The binder covers a patch of a KTSC domain-containing protein where a helix presents several tyrosines, bordered by loops carrying histidine, lysine and small polar side chains. It is an antibody Fv, numbered sequentially along each chain.

Target: MMKLSPVISKKLVAVGYNPFSMILRIQLKNGMYDFFNVPESVYTGLLNAHSKSYYHNTYIKNSYRYTKI

Starting design: VH: QVQLVQSGAEVKKPGASVKVSCKAFGYTSTDYVIHWVRQAPGQGLEWVGWILLGNGNTNYAQKFQGRVTMTRDTSISTAYMELSRLRSDDTAVYYCARFDATKGAFDIWGQGTMVTVSS VL: DIQMTQSPSSVSASVGDRVTIACRASESISNFLNWYQQRPGKAPQLLIYAATKLQSGVPSRFSGSGSGTDFTLTINSLQPEDFATYYCQQLYDDPTTFGGGTKLEIK

Here is the predicted structure of the unmutated complex.
């Protein structure tokens, strides 16, 4: 099971990443989503971003295929 | 040192289009976001939209949806903003700015491009 | 959209004065607040990010404070080069929004 780390954000609650499957898991306030084929650098960029909601909107949301889980 | 250099001033008639360029110098990364912000004479700052240079994804302010198109050419590290069906209240200085995700701020701005729309 | 309200719209002060400029958000934005300085005829420049952190090269006489809805920019010893318009910006939610600006005039 992927471990999620809590974050402070308007929209994001917690994030997790599996570098072997390249799956980025994001708990949003309205549901949980798996983003596929995400490079580890995008995950570390998300962790280092000041506004994680803006990072998600710009670098992740429309850049990777995803499914609601 | 990263610098953003914009194309020169434009004078246009109502109904025309304008395309403003924003070229990055000092570091050519395709993984950062360029925002466009305009400022009418004597007025404040108004956000127009952003483009992610790496994949070309965009997001536009609702006010400009259908009239603005943002594109890029990563081979020359350049972002573009095109505004169509110009009207006199589009007269403004148009700035490009780099979004720094770590700071959560626009840390580098272009010098601005004056676009004047007059009949 | 999150509304950003700046006050005052303009202020006159003398060199050496302490000046404060306020910015209020219509909802809590935590510390996702930036300050920009725009000198006449120039592009805006980042002054403060994350509400309190000075951008590289910004003099220590500038400081930012606040969290949530109420934010303040302070200039502790006003210099002639500080004659400019100051804007706050939230980057808490999309779309980003700016305050209306505060014009600082030197007496």
């Amino acid at each position: 099971m992927m471990k999620l780390s809590p974050v402070i954000s308007k929209k994001l609650v917690a994030v997790g990443y599996n570098p072997f499957s390249m799956i980025l898991r994001i708990q949003l306030k309205n549901g949980m989503y798996d983003f596929f084929n995400v490079p580890e650098s995008v995950y570390t960029g998300l962790l280092n971003a000041h506004s994680k909601s803006y990072y998600h909107n710009t670098y992740i949301k429309n850049s990777y295929r995803y499914t609601k889980i | 040192q990263v610098q953003l250099v914009q194309s020169g001033a434009e004078v246009k008639k109502p109904g025309a289009s304008v395309k403003v360029s924003c070229k990055a110098f000092g570091y050519t990364s395709t993984d950062y976001v360029i925002h466009w912000v305009r400022q009418a004479p004597g007025q404040g700052l108004e956000w127009v939209g952003w483009i992610l240079l790496g994949n070309g994804n965009t997001n536009y302010a609702q006010k400009f949806q259908g009239r603005v198109t943002m594109t890029r050419d990563t081979s020359i590290s350049t972002a573009y903003m095109e505004l169509s069906r110009l009207r006199s209240d589009d007269t403004a200085v148009y700035y490009c700015a780099r979004f720094d995700a770590t700071k959560g701020a626009f840390d580098i701005w272009g010098q601005g491009t004056m676009v004047t729309v007059s009949s | 959209d999150i509304q950003m309200t700046q006050s005052p719209s303009s202020v006159s002060a003398s060199v050496g004065d302490r000046v404060t400029i306020a910015c209020r958000a219509s909802e809590s934005i935590s510390n996702f607040l930036n300050w920009y300085q725009q000198r006449p005829g120039k592009a805006p420049q980042l002054l403060i990010y994350a509400a309190t952190k000075l951008q590289s090269g910004v003099p220590s006489r500038f400081s930012g404070s606040g969290s949530g809805t109420d934010f303040t920019l302070t200039i502790n010893s006003l210099q002639p080069e500080d004659f400019a318009t100051y804007y706050c910006q939230q980057l808490y939610d999309d779309p980003t929004t700016f305050g209306g600006g505060t014009k600082l005039e030197i007496k």

Nothing here comes from measurement, as all structures and outcomes are predicted. Each trial alters the best design so far, called the template.

## Trial 1

Does a variant with valine in place of heavy Thr102 and histidine in place of light Phe32 hold the target more tightly? The prediction says yes. Light Phe32 only rests against target His50, whereas histidine, with its ring nitrogens, also hydrogen-bonds to it and touches target Ser51. Heavy 102 grazes the target either way. Elsewhere, heavy Phe99 gains contact with target Tyr59, while light Ala50 and Leu91 lose their links to target His50 and Ser51, respectively. Both substitutions carry forward, their contributions unseparated.

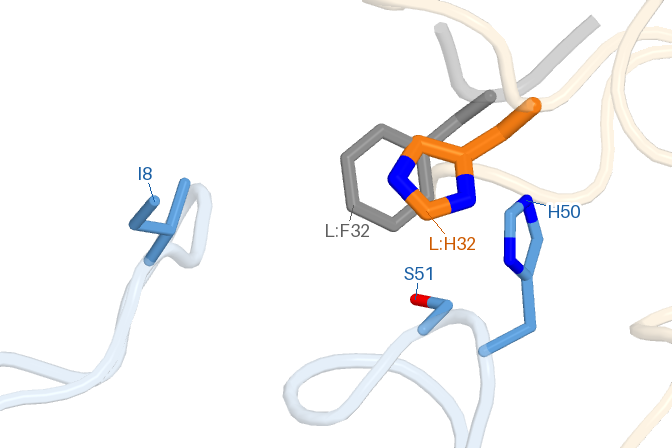
Histidine in place of light Phe32 near target His50 and Ser51, with the old side chain gray, the new orange and target residues blue. Here and below, any dashes link polar atoms that lie close in one sampled model; the discussion ignores those that don't recur across predictions.

## Trial 2

Does tyrosine in place of heavy Phe99 make a weaker binder? No, a stronger one is predicted, and it becomes the template. Either ring lies against target Tyr54 and Tyr59 from this CDR-H3 position. The added hydroxyl may suit these partly polar neighbours, but no new contact explains the gain.

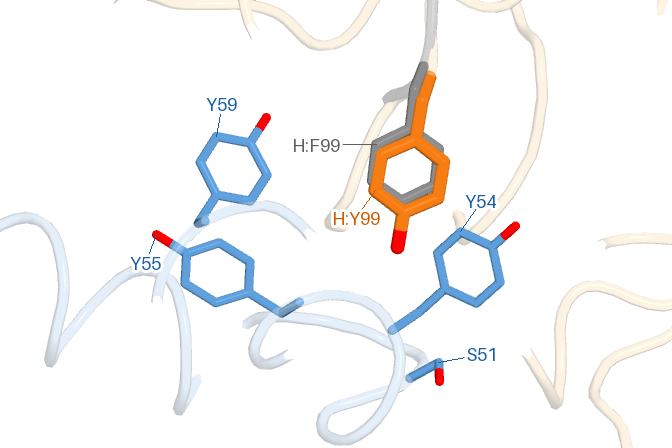
Tyrosine in place of heavy Phe99, with target Tyr54, Tyr55 and Tyr59.

## Trial 3

Is it correct that the variant with tyrosine in place of heavy Leu52 outperforms the template? No, it is predicted to underperform, so leucine stays. Both side chains meet target Tyr59 from CDR-H2, leaving the loss unexplained, though a rigid ring may fit less comfortably.

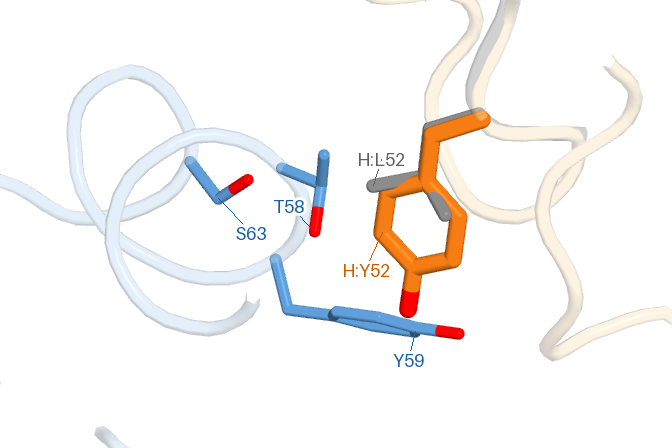
Tyrosine in place of heavy Leu52, with target Thr58, Tyr59 and Ser63.

## Trial 4

Does tryptophan in place of light Tyr92 leave affinity intact? Yes, computed affinity is about the same. Tyrosine in CDR-L3 leans on target Lys10, and the larger indole also reaches target Ser9, apparently to little effect. The template keeps tyrosine.

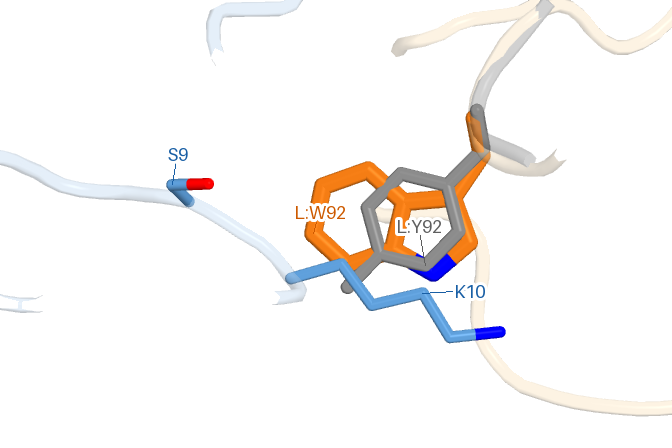
Tryptophan in place of light Tyr92, beside target Ser9 and Lys10.

## Trial 5

Does threonine in place of heavy Val33 cost us any binding? Yes, the predicted loss is large, and valine stays. In CDR-H1 it sits against target Tyr59. The variant cannot be placed reliably on the target, so its contacts are unknown. Threonine has nearly the same shape but trades a methyl for a hydroxyl, suggesting that polarity is unwelcome here.

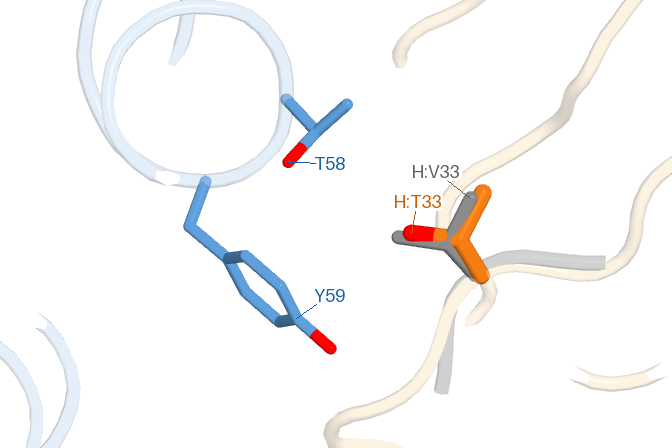
Threonine in place of heavy Val33, overlaid on the template's pose near target Thr58 and Tyr59.

## Trial 6

What do aspartate in place of light Glu27 and tyrosine in place of light Asn31 do to binding? They severely impair it in the model, and neither is kept. In the template's CDR-L1, Glu27 forms a salt bridge with target Lys10 and Asn31 hydrogen-bonds to target His50. No trustworthy complex emerges for the variant. Aspartate may be too short, tyrosine too bulky, or both.

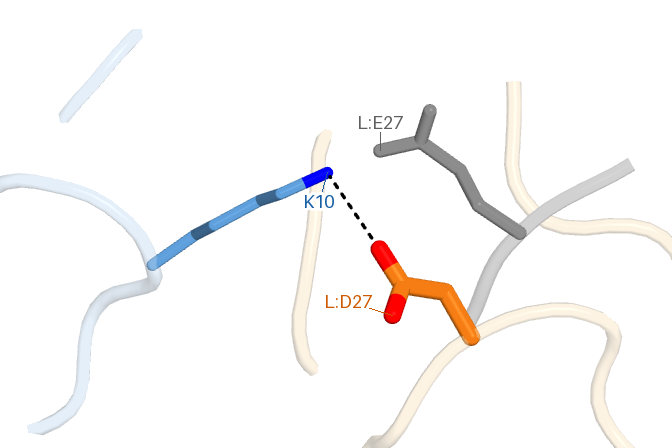
Aspartate in place of light Glu27, near target Lys10.

## Trial 7

Does tyrosine in place of heavy Val33 tighten the hold on the target? Seemingly not; the predicted grip loosens greatly, and valine remains. Its contact with target Tyr59 gives way to an uncertain binding arrangement. Taken with the threonine result, this suggests a position that needs a side chain both small and nonpolar.

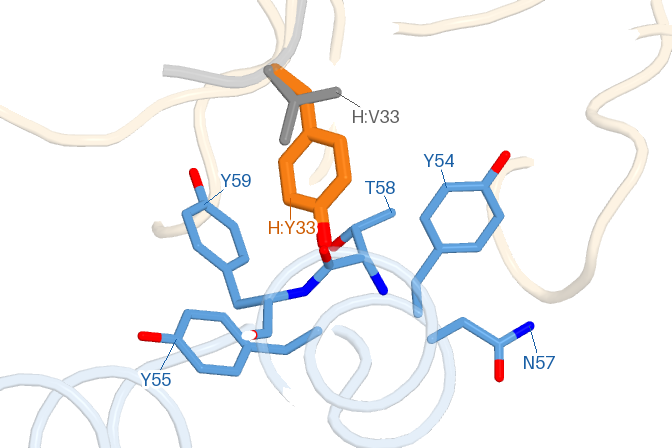
Tyrosine in place of heavy Val33, overlaid on the template's pose near target Tyr54, Thr58 and Tyr59.

## Trial 8

Do valine in place of heavy Asn57 and tryptophan in place of light Asp94 weaken the binder? Yes, it is predicted to be weaker, and the template stands. Heavy Asn57 hydrogen-bonds to target Ser63 and the backbone of target Asn62, while nonpolar valine merely touches Asn62. Light Asp94 rests on target Tyr54, while tryptophan only brushes the target's own Asn57. Either loss could matter.

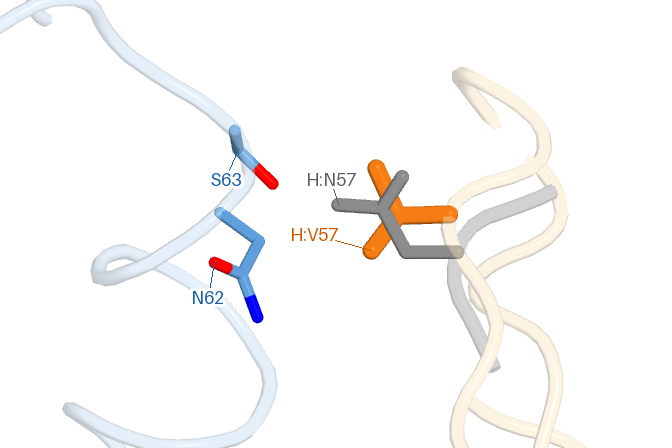
Valine in place of heavy Asn57, beside target Asn62 and Ser63.

## Trial 9

Is it fair to say that threonine in place of heavy Asn57 improves on the template? No, its predicted binding falls far short, so asparagine stays. The variant's contacts cannot be modelled with confidence. Threonine can form hydrogen bonds but, like valine, is short and branched, so it probably cannot reproduce the amide's bonds to target Asn62 and Ser63.

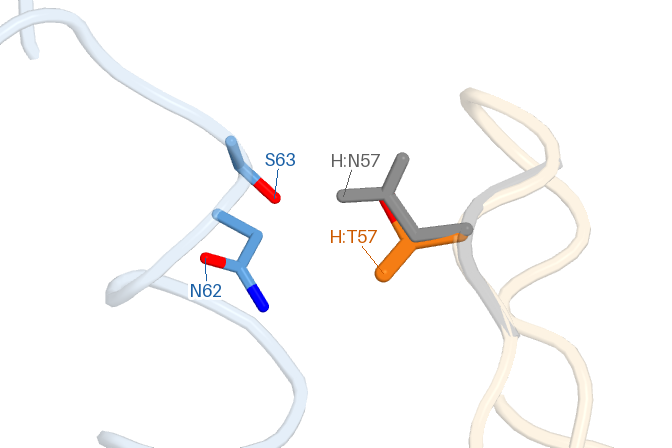
Threonine in place of heavy Asn57, overlaid on the template's pose beside target Asn62 and Ser63.

## Trial 10

Does proline in place of heavy Ala101 leave affinity as it is? No, computed affinity actually increases, and proline joins the template. Both residues make a backbone-to-backbone hydrogen bond with target His50 and nestle against target Tyr55. Light Ala50 also regains contact with target His50. Proline restricts the backbone and may hold CDR-H3 in its bound shape.

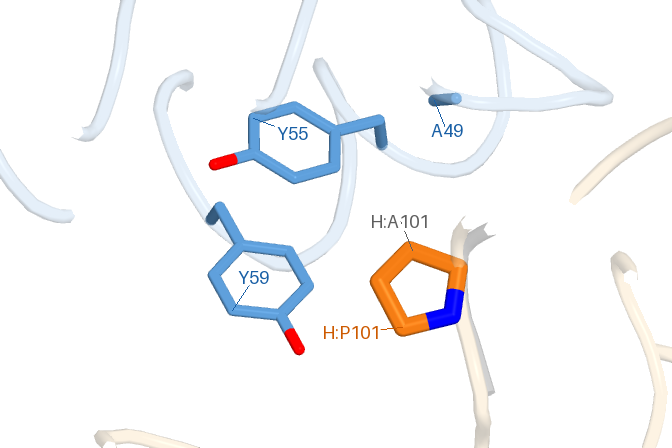
Proline in place of heavy Ala101, with target Ala49, Tyr55 and Tyr59.

## Trial 11

Does methionine in place of light Leu91 cost anything? No, predicted binding holds about level. Either hydrophobic side chain meets target Tyr54, although heavy His35 loses its hydrogen bond to that tyrosine. The template retains leucine.

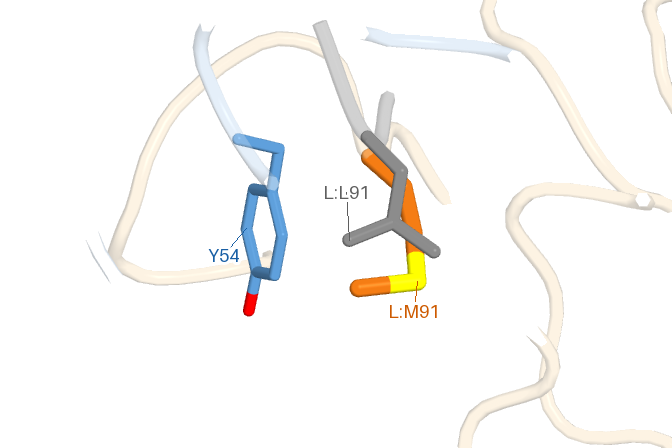
Methionine in place of light Leu91, beside target Tyr54.

## Trial 12

What happens to binding with phenylalanine in place of both heavy Tyr99 and light His32? It is predicted to suffer, so neither reversal is kept. Heavy 99 still contacts target Tyr54 and Tyr59, but light 32 gives up its hydrogen bond to target His50 and its contact with target Ser51. Light Asp94 also loses a hydrogen bond to target Asn57. The result agrees with trial 2 without isolating the histidine's contribution.

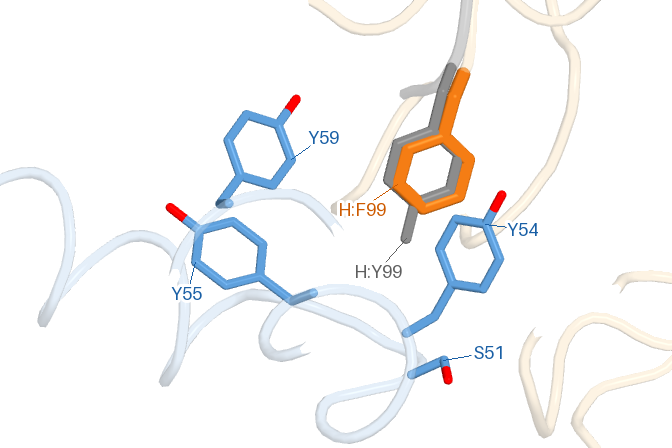
Phenylalanine in place of heavy Tyr99, with target Tyr54, Tyr55 and Tyr59.

## Trial 13

Do phenylalanine in place of light His32 and aspartate in place of light Leu91 give a tighter hold? Seemingly not; the modelled grip stays similar, and the template is unchanged. Phenylalanine touches target His50 and Ser51 without histidine's hydrogen bond. Aspartate exchanges leucine's contact with target Tyr54 for a backbone hydrogen bond to target Ser51. Other contacts shift, and light Asp93 loses its salt bridge to target Lys10. The substitutions may offset each other, or each may matter little.

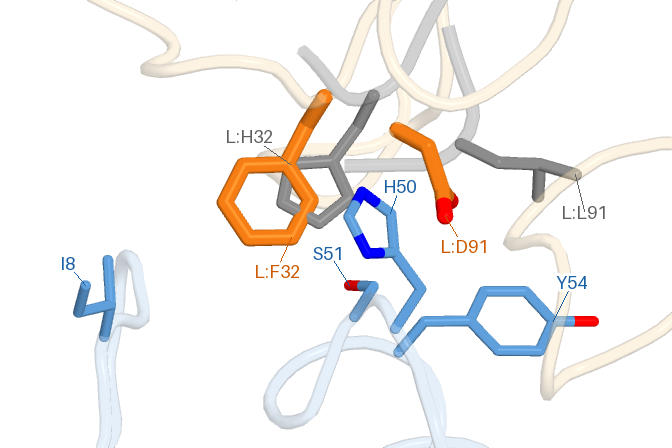
Phenylalanine in place of light His32 and aspartate in place of light Leu91, with target His50, Ser51 and Tyr54.

## Trial 14

Do arginine in place of heavy Gly54 and alanine in place of heavy Val102 make a weaker binder? No, the prediction is a stronger one, and both carry forward. Glycine has no lasting target contact, whereas the long arginine reaches from CDR-H2 to hydrogen-bond with target Tyr64 and the backbone of target Tyr59. Alanine, like valine, only skims the surface. Target Tyr54 also switches hydrogen-bond partner from heavy His35 to light Asp94. Arginine's bonds are a plausible cause, but it is not tested alone.

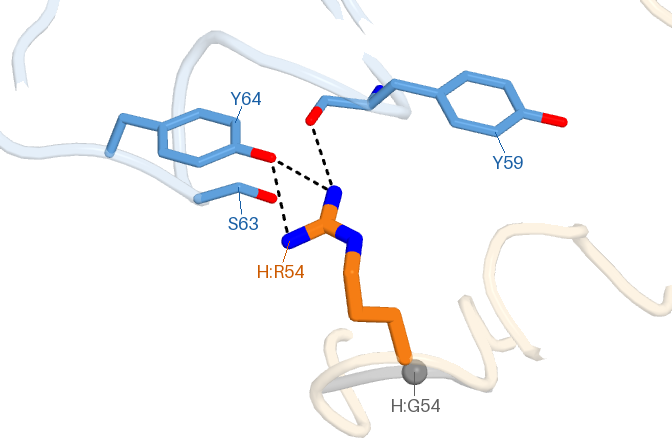
Arginine in place of heavy Gly54, with target Tyr59, Ser63 and Tyr64.

## Trial 15

Does a variant with threonine in place of heavy Ala102 and tryptophan in place of light Asp94 outperform the template? No, it is predicted to bind far less well, and neither is kept. Heavy 102 retains its glancing contacts. Tryptophan lies against target Tyr54 and Asn57 but lacks aspartate's hydrogen bond to that tyrosine, and light Ala50 parts from target His50. This tryptophan also features in trial 8, which casts suspicion on it without isolating its effect.

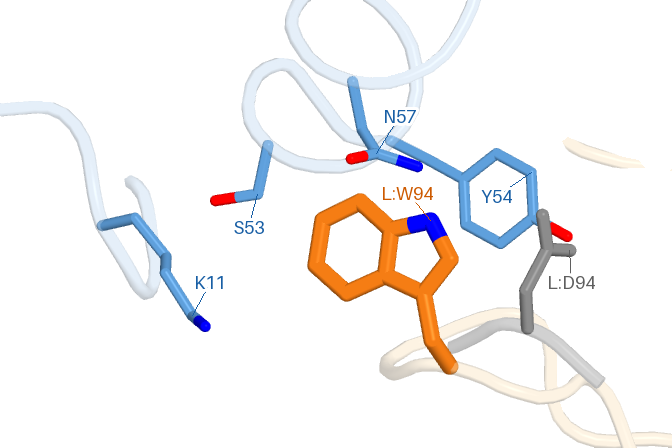
Tryptophan in place of light Asp94, with target Lys11, Tyr54 and Asn57.

## What the target wants

The best design overall comes from trial 14: VH: QVQLVQSGAEVKKPGASVKVSCKAFGYTSTDYVIHWVRQAPGQGLEWVGWILLRNGNTNYAQKFQGRVTMTRDTSISTAYMELSRLRSDDTAVYYCARYDPAKGAFDIWGQGTMVTVSS VL: DIQMTQSPSSVSASVGDRVTIACRASESISNHLNWYQQRPGKAPQLLIYAATKLQSGVPSRFSGSGSGTDFTLTINSLQPEDFATYYCQQLYDDPTTFGGGTKLEIK

It differs from the start by heavy Arg54, Tyr99, Pro101 and Ala102 and light His32, and is predicted to bind far better, with a confidently modelled interface.

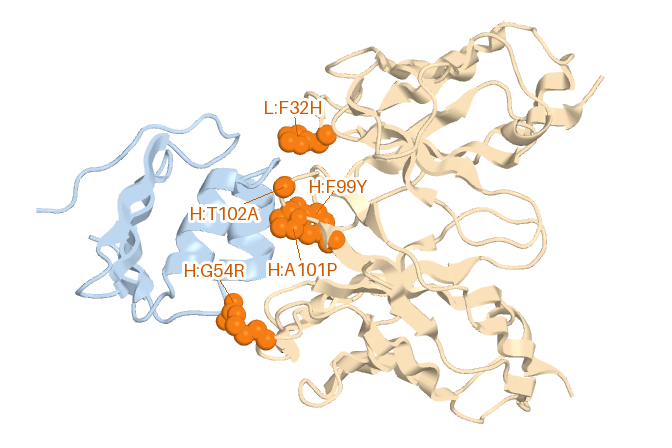
The whole final complex, with the target pale blue, the binder pale orange and side chains that differ from the start as orange spheres.

Against the target's helical tyrosines, the predictions favor aliphatic side chains at heavy Val33 and Leu52, tyrosine at heavy 99 and proline at heavy 101. The last two each help as single substitutions. Around the target's loops they favor polar partners: heavy Asn57 for target Asn62 and Ser63 and, less certainly, heavy Arg54 for target Tyr64 and light His32 for target His50. The preferred design also keeps light Asp93 paired with target Lys10 and light Asp94 bonded to target Tyr54, while light 91 and 92 tolerate some variation.

The predictions argue against polarity or bulk at heavy 33, tyrosine at heavy 52 and short branched side chains at heavy 57. On the evidence of paired substitutions only, they also disfavor tryptophan at light 94 and the combination of aspartate at light 27 with tyrosine at light 31.